Nanobody mutants against a DNA polymerase

DNA polymerase target, possibly a single domain: MKIALETLNKVVVRLQQKEPVTDIEKDMLLGLLNSVYSYYKQMEDISMLDVLIVLYERLTGVKADKKEEMERFIEKFTAKGLVKLLDNLEQKGKRQKESKVDEMFINETRMYYKVVANKIKERGII

Starting nanobody, numbered sequentially along the chain: EVQLLESGGGEVQPGGSLRLSCAASGFTVEDYHMSWYRQAPGKQREWVSIISLLDVTFYAESVKGRFTISRDNAKNTLYLQMSSLRAEDTAVYYCARVEGFARARLRNTGIDYWGQGTLVTVKP

Here is the predicted structure of the unmutated complex.
């Protein structure tokens, strides 16, 4: 999956340089993107979600809502997967505060954290 | 040196209210996950509530709707507002700095520091 994602990123760079992409190439790349998306969703791993959203936006021209995409991505995660994700976001938030990163990054982490927390509460996992 | 100093405990009638405070020193409260625990006589210490450093709160089922965790970052202080108190809420209440919700709530692990506790007694 990493090599496929690198290939997709190279094509996105071509699009930023305004090099033409044929309709056949676009359809192939969307198929590959969907495969990578499904892989990370099955693994319950959000590490590439932001990259996948950006690639989708650039290939389609359709703006995505990160909150809605996160909600959709985690909808079928296991209870164990959601708890692990919550812990990871808590530790990420701690590292971001310690490193004094731009508040926009902390706010994004907070948004993803709230989405996971709400899903956990809806399912009664806690 | 990290310190957590609880106050606000005391005796109260059933249905009454108390606000517990936990003054922190040696670290900034808003940069950490903070939690309340309690221990009733003859029982194990149990988790009550947590406020994450990302501003999300969680509550034990037994206290939902009656207790509110909050913090005042300017005073570097954690609070537990308790209302509709019942006899079963009688316990020593502890403030804690914790590594996260899953670790603190589920495994009773990842507790960095404890306070000394403050006694809450709800009269029969």
């Amino acid at each position: 999956m990493k090599i496929a994602l690198e290939t997709l990123n190279k094509v996105v760079v071509r699009l930023q340089q305004k090099e033409p992409v044929t309709d056949i190439e676009k359809d192939m790349l969307l198929g590959l993107l969907n495969s990578v998306y499904s892989y990370y969703k099955q693994m319950e791993d959000i590490s590439m979600l932001d990259v996948l959203i950006v690639l989708y936006e650039r290939l389609t021209g359709v703006k995505a809502d990160k909150k809605e995409e996160m909600e959709r991505f985690i909808e079928k995660f296991t209870a164990k997967g959601l708890v692990k994700l919550l812990d990871n976001l808590e530790q990420k938030g701690k590292r971001q505060k310690e490193s004094k990163v731009d508040e926009m990054f902390i706010n994004e982490t907070r948004m993803y954290y709230k989405v996971v927390a709400n899903k956990i509460k809806e399912r009664g996992i806690i | 040196e990290v310190q957590l100093l609880e106050s606000g405990g005391g005796e109260v009638q059933p249905g009454g209210s108390l606000r517990l405070s936990c003054a922190a020193s040696g670290f900034t409260v808003e940069d950490y996950h903070m939690s309340w625990y309690r221990q009733a006589p003859g029982k194990q210490r149990e988790w009550v509530s947590i406020i994450s450093l990302l501003d999300v709160t969680f509550y034990a089922e037994s206290v939902k709707g009656r207790f509110t965790i909050s913090r005042d970052n300017a005073k570097n202080t954690l609070y537990l507002q308790m209302s509709s108190l019942r006899a079963e809420d009688t316990a020593v209440y502890y403030c804690a700095r914790v590594e996260g919700f899953a670790r603190a709530r589920l495994r009773n692990t990842g507790i960095d520091y404890w306070g000394q506790g403050t006694l809450v007694t709800v009269k029969p």

All structures here are modeled, and every effect on binding is a prediction rather than a measurement.

Q: Is binding to the target preserved in the E30R/R103N mutant?

A: No, it is predicted to be reduced, so the starting design remains the parent. Binder Arg103 forms a salt bridge with target Asp87 and rests against Gln91, whereas Asn103 holds no lasting contact. Binder Arg30 keeps Glu30's backbone hydrogen bond to target Lys97 but puts a positive charge beside that lysine. Either change could contribute.

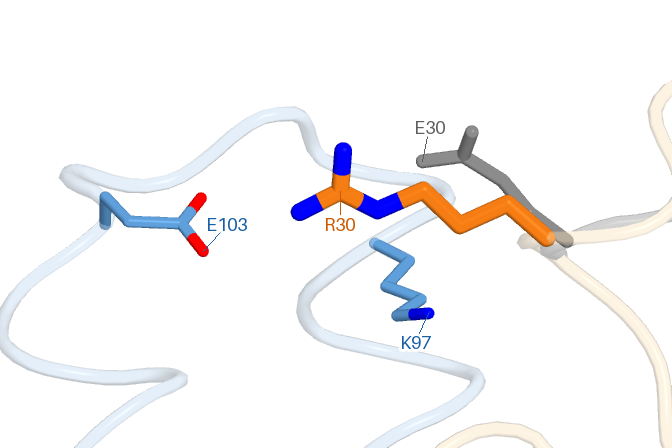
E30R near target Lys97 and Glu103, with the old side chain gray, the new one orange and target residues blue. Here and below, any dashes link polar atoms that lie close in one sampled model; the text goes by what most predictions agree on, which may be fewer bonds.

Q: By your best estimate, does F58Q strengthen, weaken or preserve binding?

A: It weakens predicted binding greatly. Binder Phe58 lies against target Ala117, Lys121 and Ile126, and with glutamine no reliable complex emerges. A polar amide probably suits this largely nonpolar patch poorly.

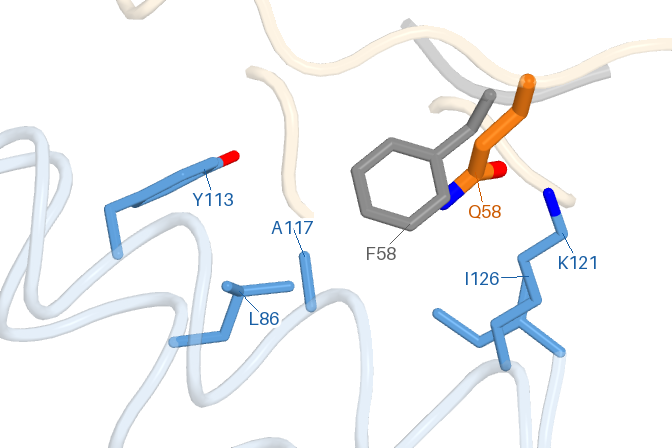
F58Q with target Ala117, Lys121 and Ile126.

Q: Relative to the parent, is S52R a tighter or a looser binder?

A: Much looser, as modeled. Binder Ser52 sits against target Tyr113 and hydrogen-bonds to it. The mutant cannot be placed with confidence, plausibly because a long, charged arginine does not fit where a small serine does.

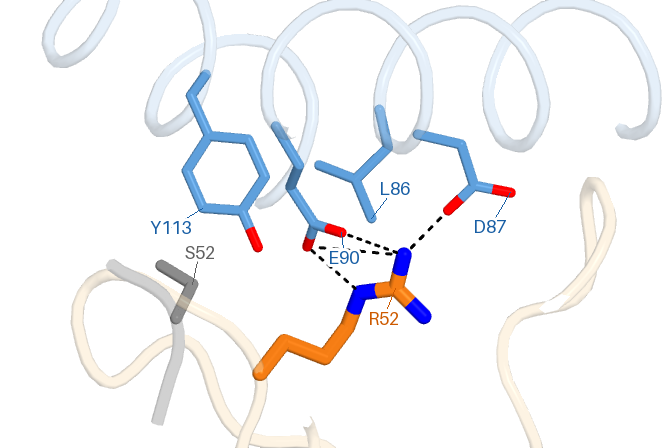
S52R with target Leu86, Asp87, Glu90 and Tyr113.

Q: Which label fits L54Y: beneficial, detrimental or neutral?

A: Detrimental, by prediction. Binder Tyr54 keeps leucine's contacts with target Arg110 and Tyr113 and adds Lys114, but the nanobody shifts. Binder Leu53 trades target Gly93 and Lys94 for Glu90 and Tyr113. Binder His33 gains a hydrogen bond to target Glu90, while binder Glu30 loses its bond to target Lys97. The larger side chain seems to fit only by displacing the binder.

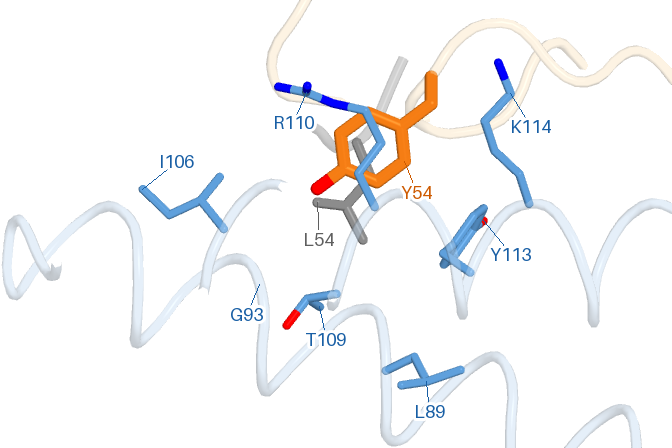
L54Y with target Gly93, Arg110, Tyr113 and Lys114.

Q: Does the R103S mutant preserve binding?

A: No, computed binding is reduced. Binder Ser103 loses arginine's salt bridge to target Asp87 and its packing against Gln91, and the backbone bond from binder Glu99 to target Gln91 goes too. Binder Leu106 now meets target Ile126, without making up the difference. This single change suggests that arginine's reach and charge matter here.

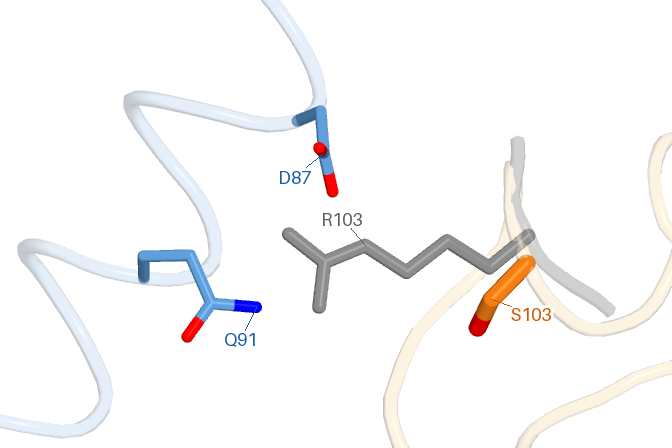
R103S with target Asp87 and Gln91.

Q: Would you expect Y32F/L54D to strengthen, weaken or preserve binding?

A: It is expected to weaken binding severely. In the parent, binder Tyr32 touches target Lys94, and binder Leu54 touches target Arg110 and Tyr113. The mutant has no dependable bound arrangement. A short, charged aspartate may be a poor substitute for leucine's packing, though its effect cannot be separated from losing the tyrosine hydroxyl.

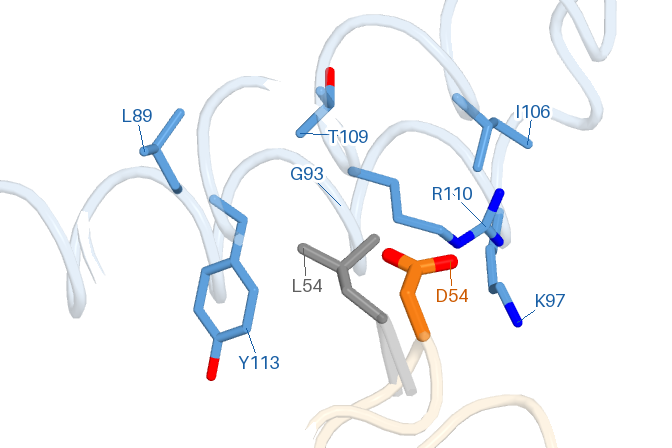
L54D laid onto the parent's pose, near target Gly93, Arg110 and Tyr113.

Q: Does F58M bind more tightly or more loosely than the parent?

A: More loosely, by prediction. No trustworthy structure shows whether binder Met58 keeps phenylalanine's contacts with target Ala117, Lys121 and Ile126. Methionine costs less than glutamine, suggesting that nonpolar character helps and that a flat, rigid ring serves better still.

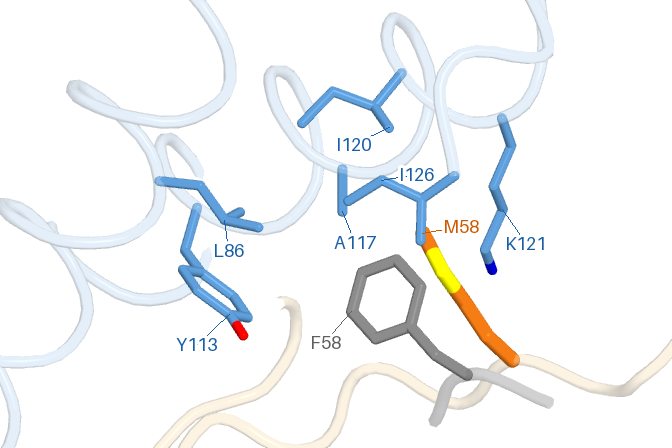
F58M with target Ala117, Ile120, Lys121 and Ile126.

Q: Is L54I/D55Q beneficial, detrimental or neutral?

A: Strongly detrimental, as computed. Binder Leu54 nestles against target Arg110 and Tyr113, while binder Asp55 forms a salt bridge with that arginine. The mutant's placement is uncertain. Isoleucine branches closer to the backbone and glutamine has no charge, so shape, electrostatics or both may be responsible.

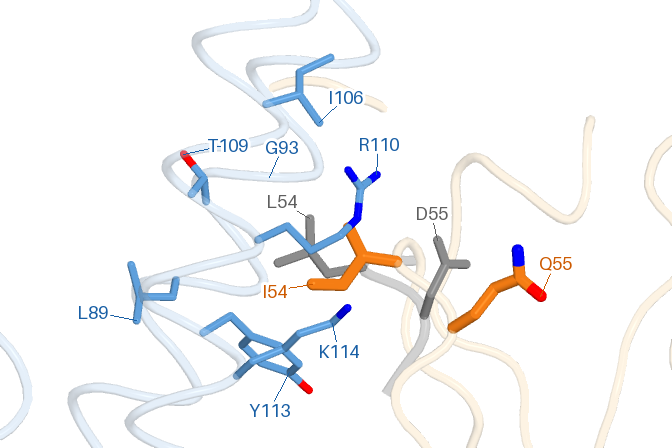
L54I/D55Q laid onto the parent's pose, near target Arg110, Tyr113 and Lys114.

Q: Is binding preserved in the R105A mutant?

A: Preserved and greatly improved, by prediction, and this mutant becomes the parent. Binder Arg105 only grazes target Ile126, and Ala105 has no persistent contact. Elsewhere, binder His33 gains a hydrogen bond to target Glu90, and binder Glu99 loses its bond to target Gln91. Target Gly93 passes from binder Leu53 to Leu54, and target Ala117 from binder Phe58 to Val56. These exchanges do not clearly explain so large a gain. Perhaps shedding a bulky, underused charge lets the loops settle.

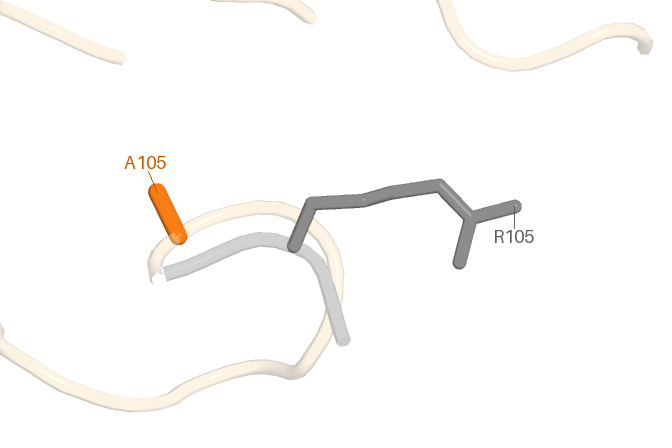
R105A with the old binder laid onto the new pose and no target residue close enough to draw.

Q: What is your estimate for H33N/L54F: stronger, weaker or preserved binding?

A: Preserved, by this computed estimate, and the parent stays. Binder Asn33 loses histidine's hydrogen bond and merely brushes target Glu90 and Lys94. Binder Phe54 keeps leucine's contacts and adds target Thr109. The salt bridge from binder Asp55 to target Arg110 disappears, while one forms from binder Asp31 to target Lys97. Gains and losses may cancel.

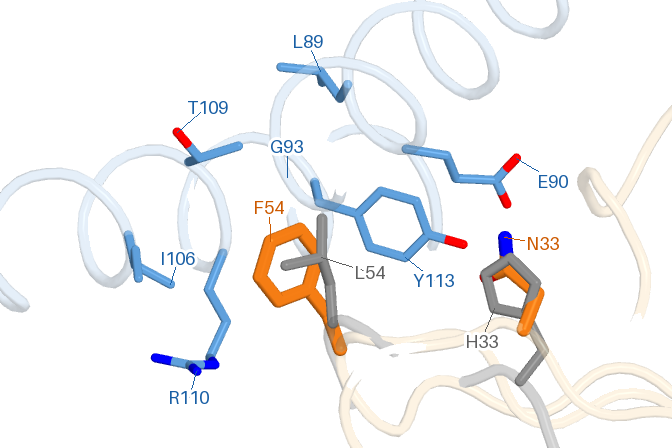
H33N/L54F with target Glu90, Thr109, Arg110 and Tyr113.

Q: Compared with the parent, is D55P/V56D a tighter or a looser binder?

A: Far looser, as modeled. Binder Asp55 pairs with target Arg110, and binder Val56 fits against target Tyr113, Lys114 and Ala117. The mutant yields no convincing complex. Proline removes a charge and restricts the backbone, while aspartate puts a charge in a packed position, and either could disrupt this CDR2 loop.

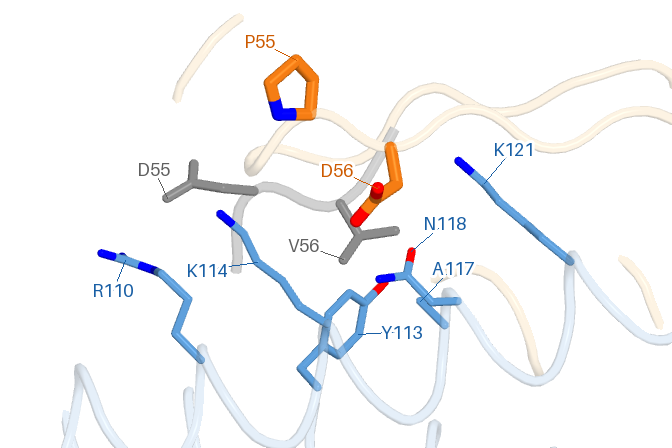
D55P/V56D with target Arg110, Tyr113, Lys114 and Ala117.

Q: Which would you call F101L/L106D: beneficial, detrimental or neutral?

A: Detrimental to predicted binding. Binder Leu101 touches target Asp87 and Gln91 just as Phe101 does, and binder Asp106 gives up only leucine's faint contact with target Ile126. The contacts leave this decline largely unexplained.

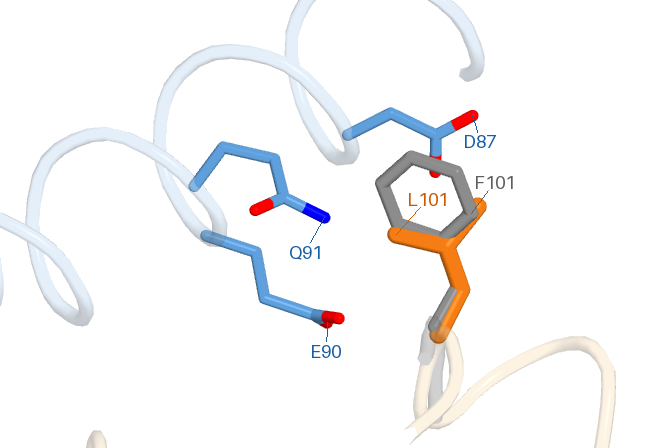
F101L with target Asp87, Glu90 and Gln91.

Q: Does binding hold up in the H33N/L54K mutant?

A: No, it is predicted to fall sharply. In the parent, binder His33 hydrogen-bonds to target Glu90, and binder Leu54 lies against target Gly93, Arg110 and Tyr113. The mutant cannot be reliably positioned. Since Asn33 is tolerated alongside Phe54, lysine is the likelier cause, perhaps through repulsion from target Arg110.

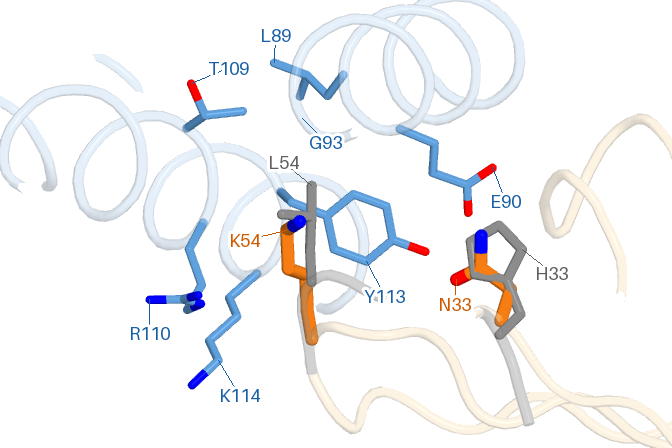
H33N/L54K with target Glu90, Gly93, Arg110 and Tyr113.

Q: By your best estimate, does F101V/A102V strengthen, weaken or preserve binding?

A: It strengthens predicted binding, and both changes join R105A in the parent. Binder Val101 keeps phenylalanine's contact with target Asp87 but leaves Gln91. Binder Val102 retains alanine's backbone hydrogen bond to target Glu90 and now also packs against it. Binder Leu53 regains target Gly93, while binder Ser52 loses its hydrogen bond to target Tyr113. Redistributing bulk may improve the fit of CDR3, but neither change can be credited alone.

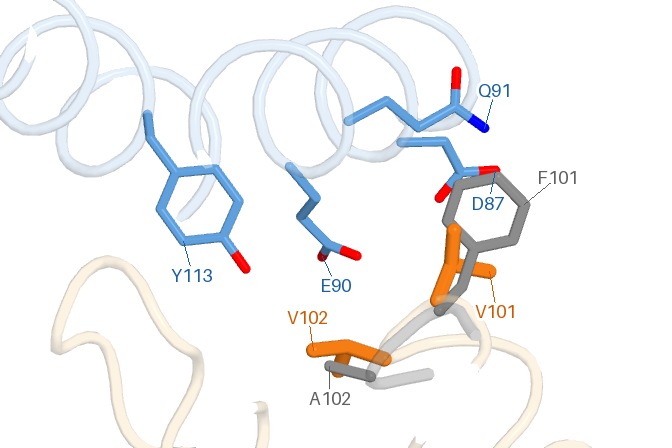
F101V/A102V with target Asp87, Glu90, Gln91 and Tyr113.

Q: Is L54E/D55Y a tighter or a looser binder than the parent?

A: Looser, as computed. Binder Glu54 takes over Asp55's salt bridge to target Arg110 and swaps leucine's contact with target Gly93 for Lys114, while binder Tyr55 finds no stable partner. The nanobody shifts, gaining contacts with target Ile120 and Lys121 but losing hydrogen bonds to target Glu90 and Lys97. Relocating the salt bridge apparently does not replace the original fit.

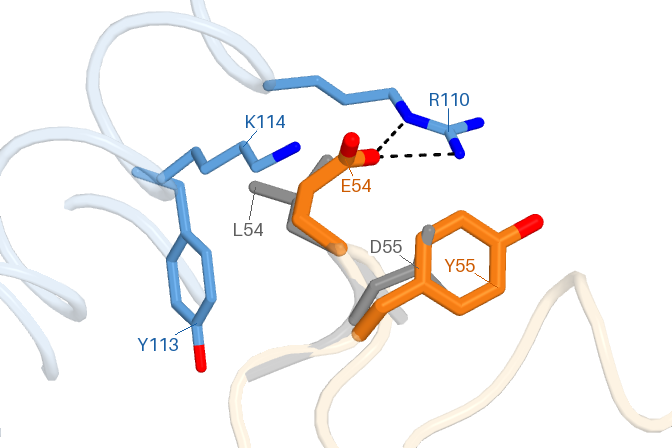
L54E/D55Y with the old binder laid onto the new pose, near target Arg110, Tyr113 and Lys114.

Q: Which label suits L53R: beneficial, detrimental or neutral?

A: Highly detrimental, by prediction. Binder Leu53 covers target Gly93, Lys94 and Lys97. Arginine keeps the backbone bond to target Lys97 and adds a hydrogen bond to the backbone of target Glu90, but packs only against Lys94. Lost packing and a positive charge near lysines probably outweigh the new bond.

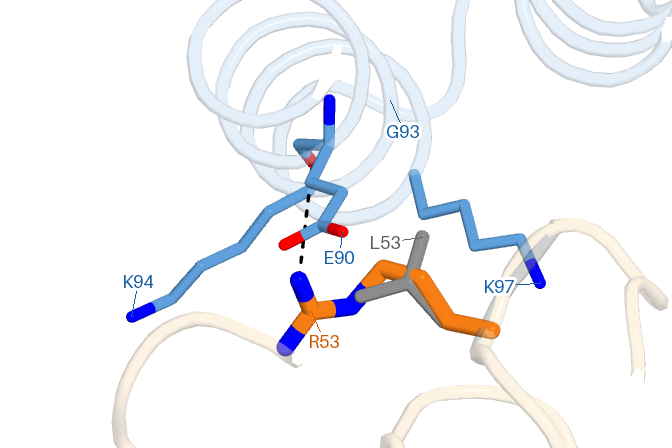
L53R with target Glu90, Gly93, Lys94 and Lys97.

Q: Is binding preserved in the E30Y mutant?

A: Yes, predicted binding is essentially preserved, and the parent is retained. Binder Glu30 and Tyr30 both hydrogen-bond to target Lys97 through the backbone, which likely explains why the swap matters little.

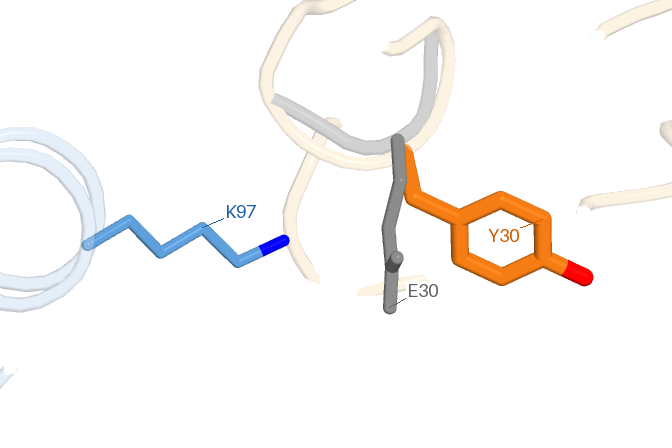
E30Y with target Lys97.

The best design overall is F101V/A102V/R105A, predicted to bind far better than the starting nanobody: EVQLLESGGGEVQPGGSLRLSCAASGFTVEDYHMSWYRQAPGKQREWVSIISLLDVTFYAESVKGRFTISRDNAKNTLYLQMSSLRAEDTAVYYCARVEGVVRAALRNTGIDYWGQGTLVTVKP

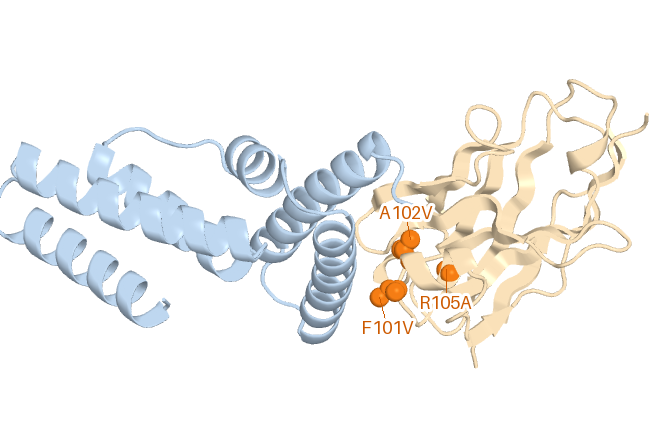
The final complex, with the target pale blue, the binder pale orange and the side chains changed by F101V/A102V/R105A as orange spheres.

Against this target's helices, the predictions favor a closely packed CDR2. Binder Leu53 covers target Gly93, Lys94 and Lys97, binder Leu54 and Val56 flank target Tyr113, and aromatic binder Phe58 meets target Lys121 and Ile126. Binder position 52 appears to need a small residue and position 54 a nonpolar one, with phenylalanine tolerated there alongside H33N. Binder Asp55 pairs with target Arg110 and binder His33 with target Glu90, although these bonds seem open to compensation.

In the binder's CDR3, the predictions favor Arg103 reaching target Asp87, valines together at 101 and 102, and alanine over arginine at 105. Position 30 in CDR1 accepts glutamate or tyrosine. The changes to avoid, by these predictions, are arginine at 52 or 53, tyrosine or probably any charged residue at 54, glutamine or methionine at 58, and short neutral side chains at 103.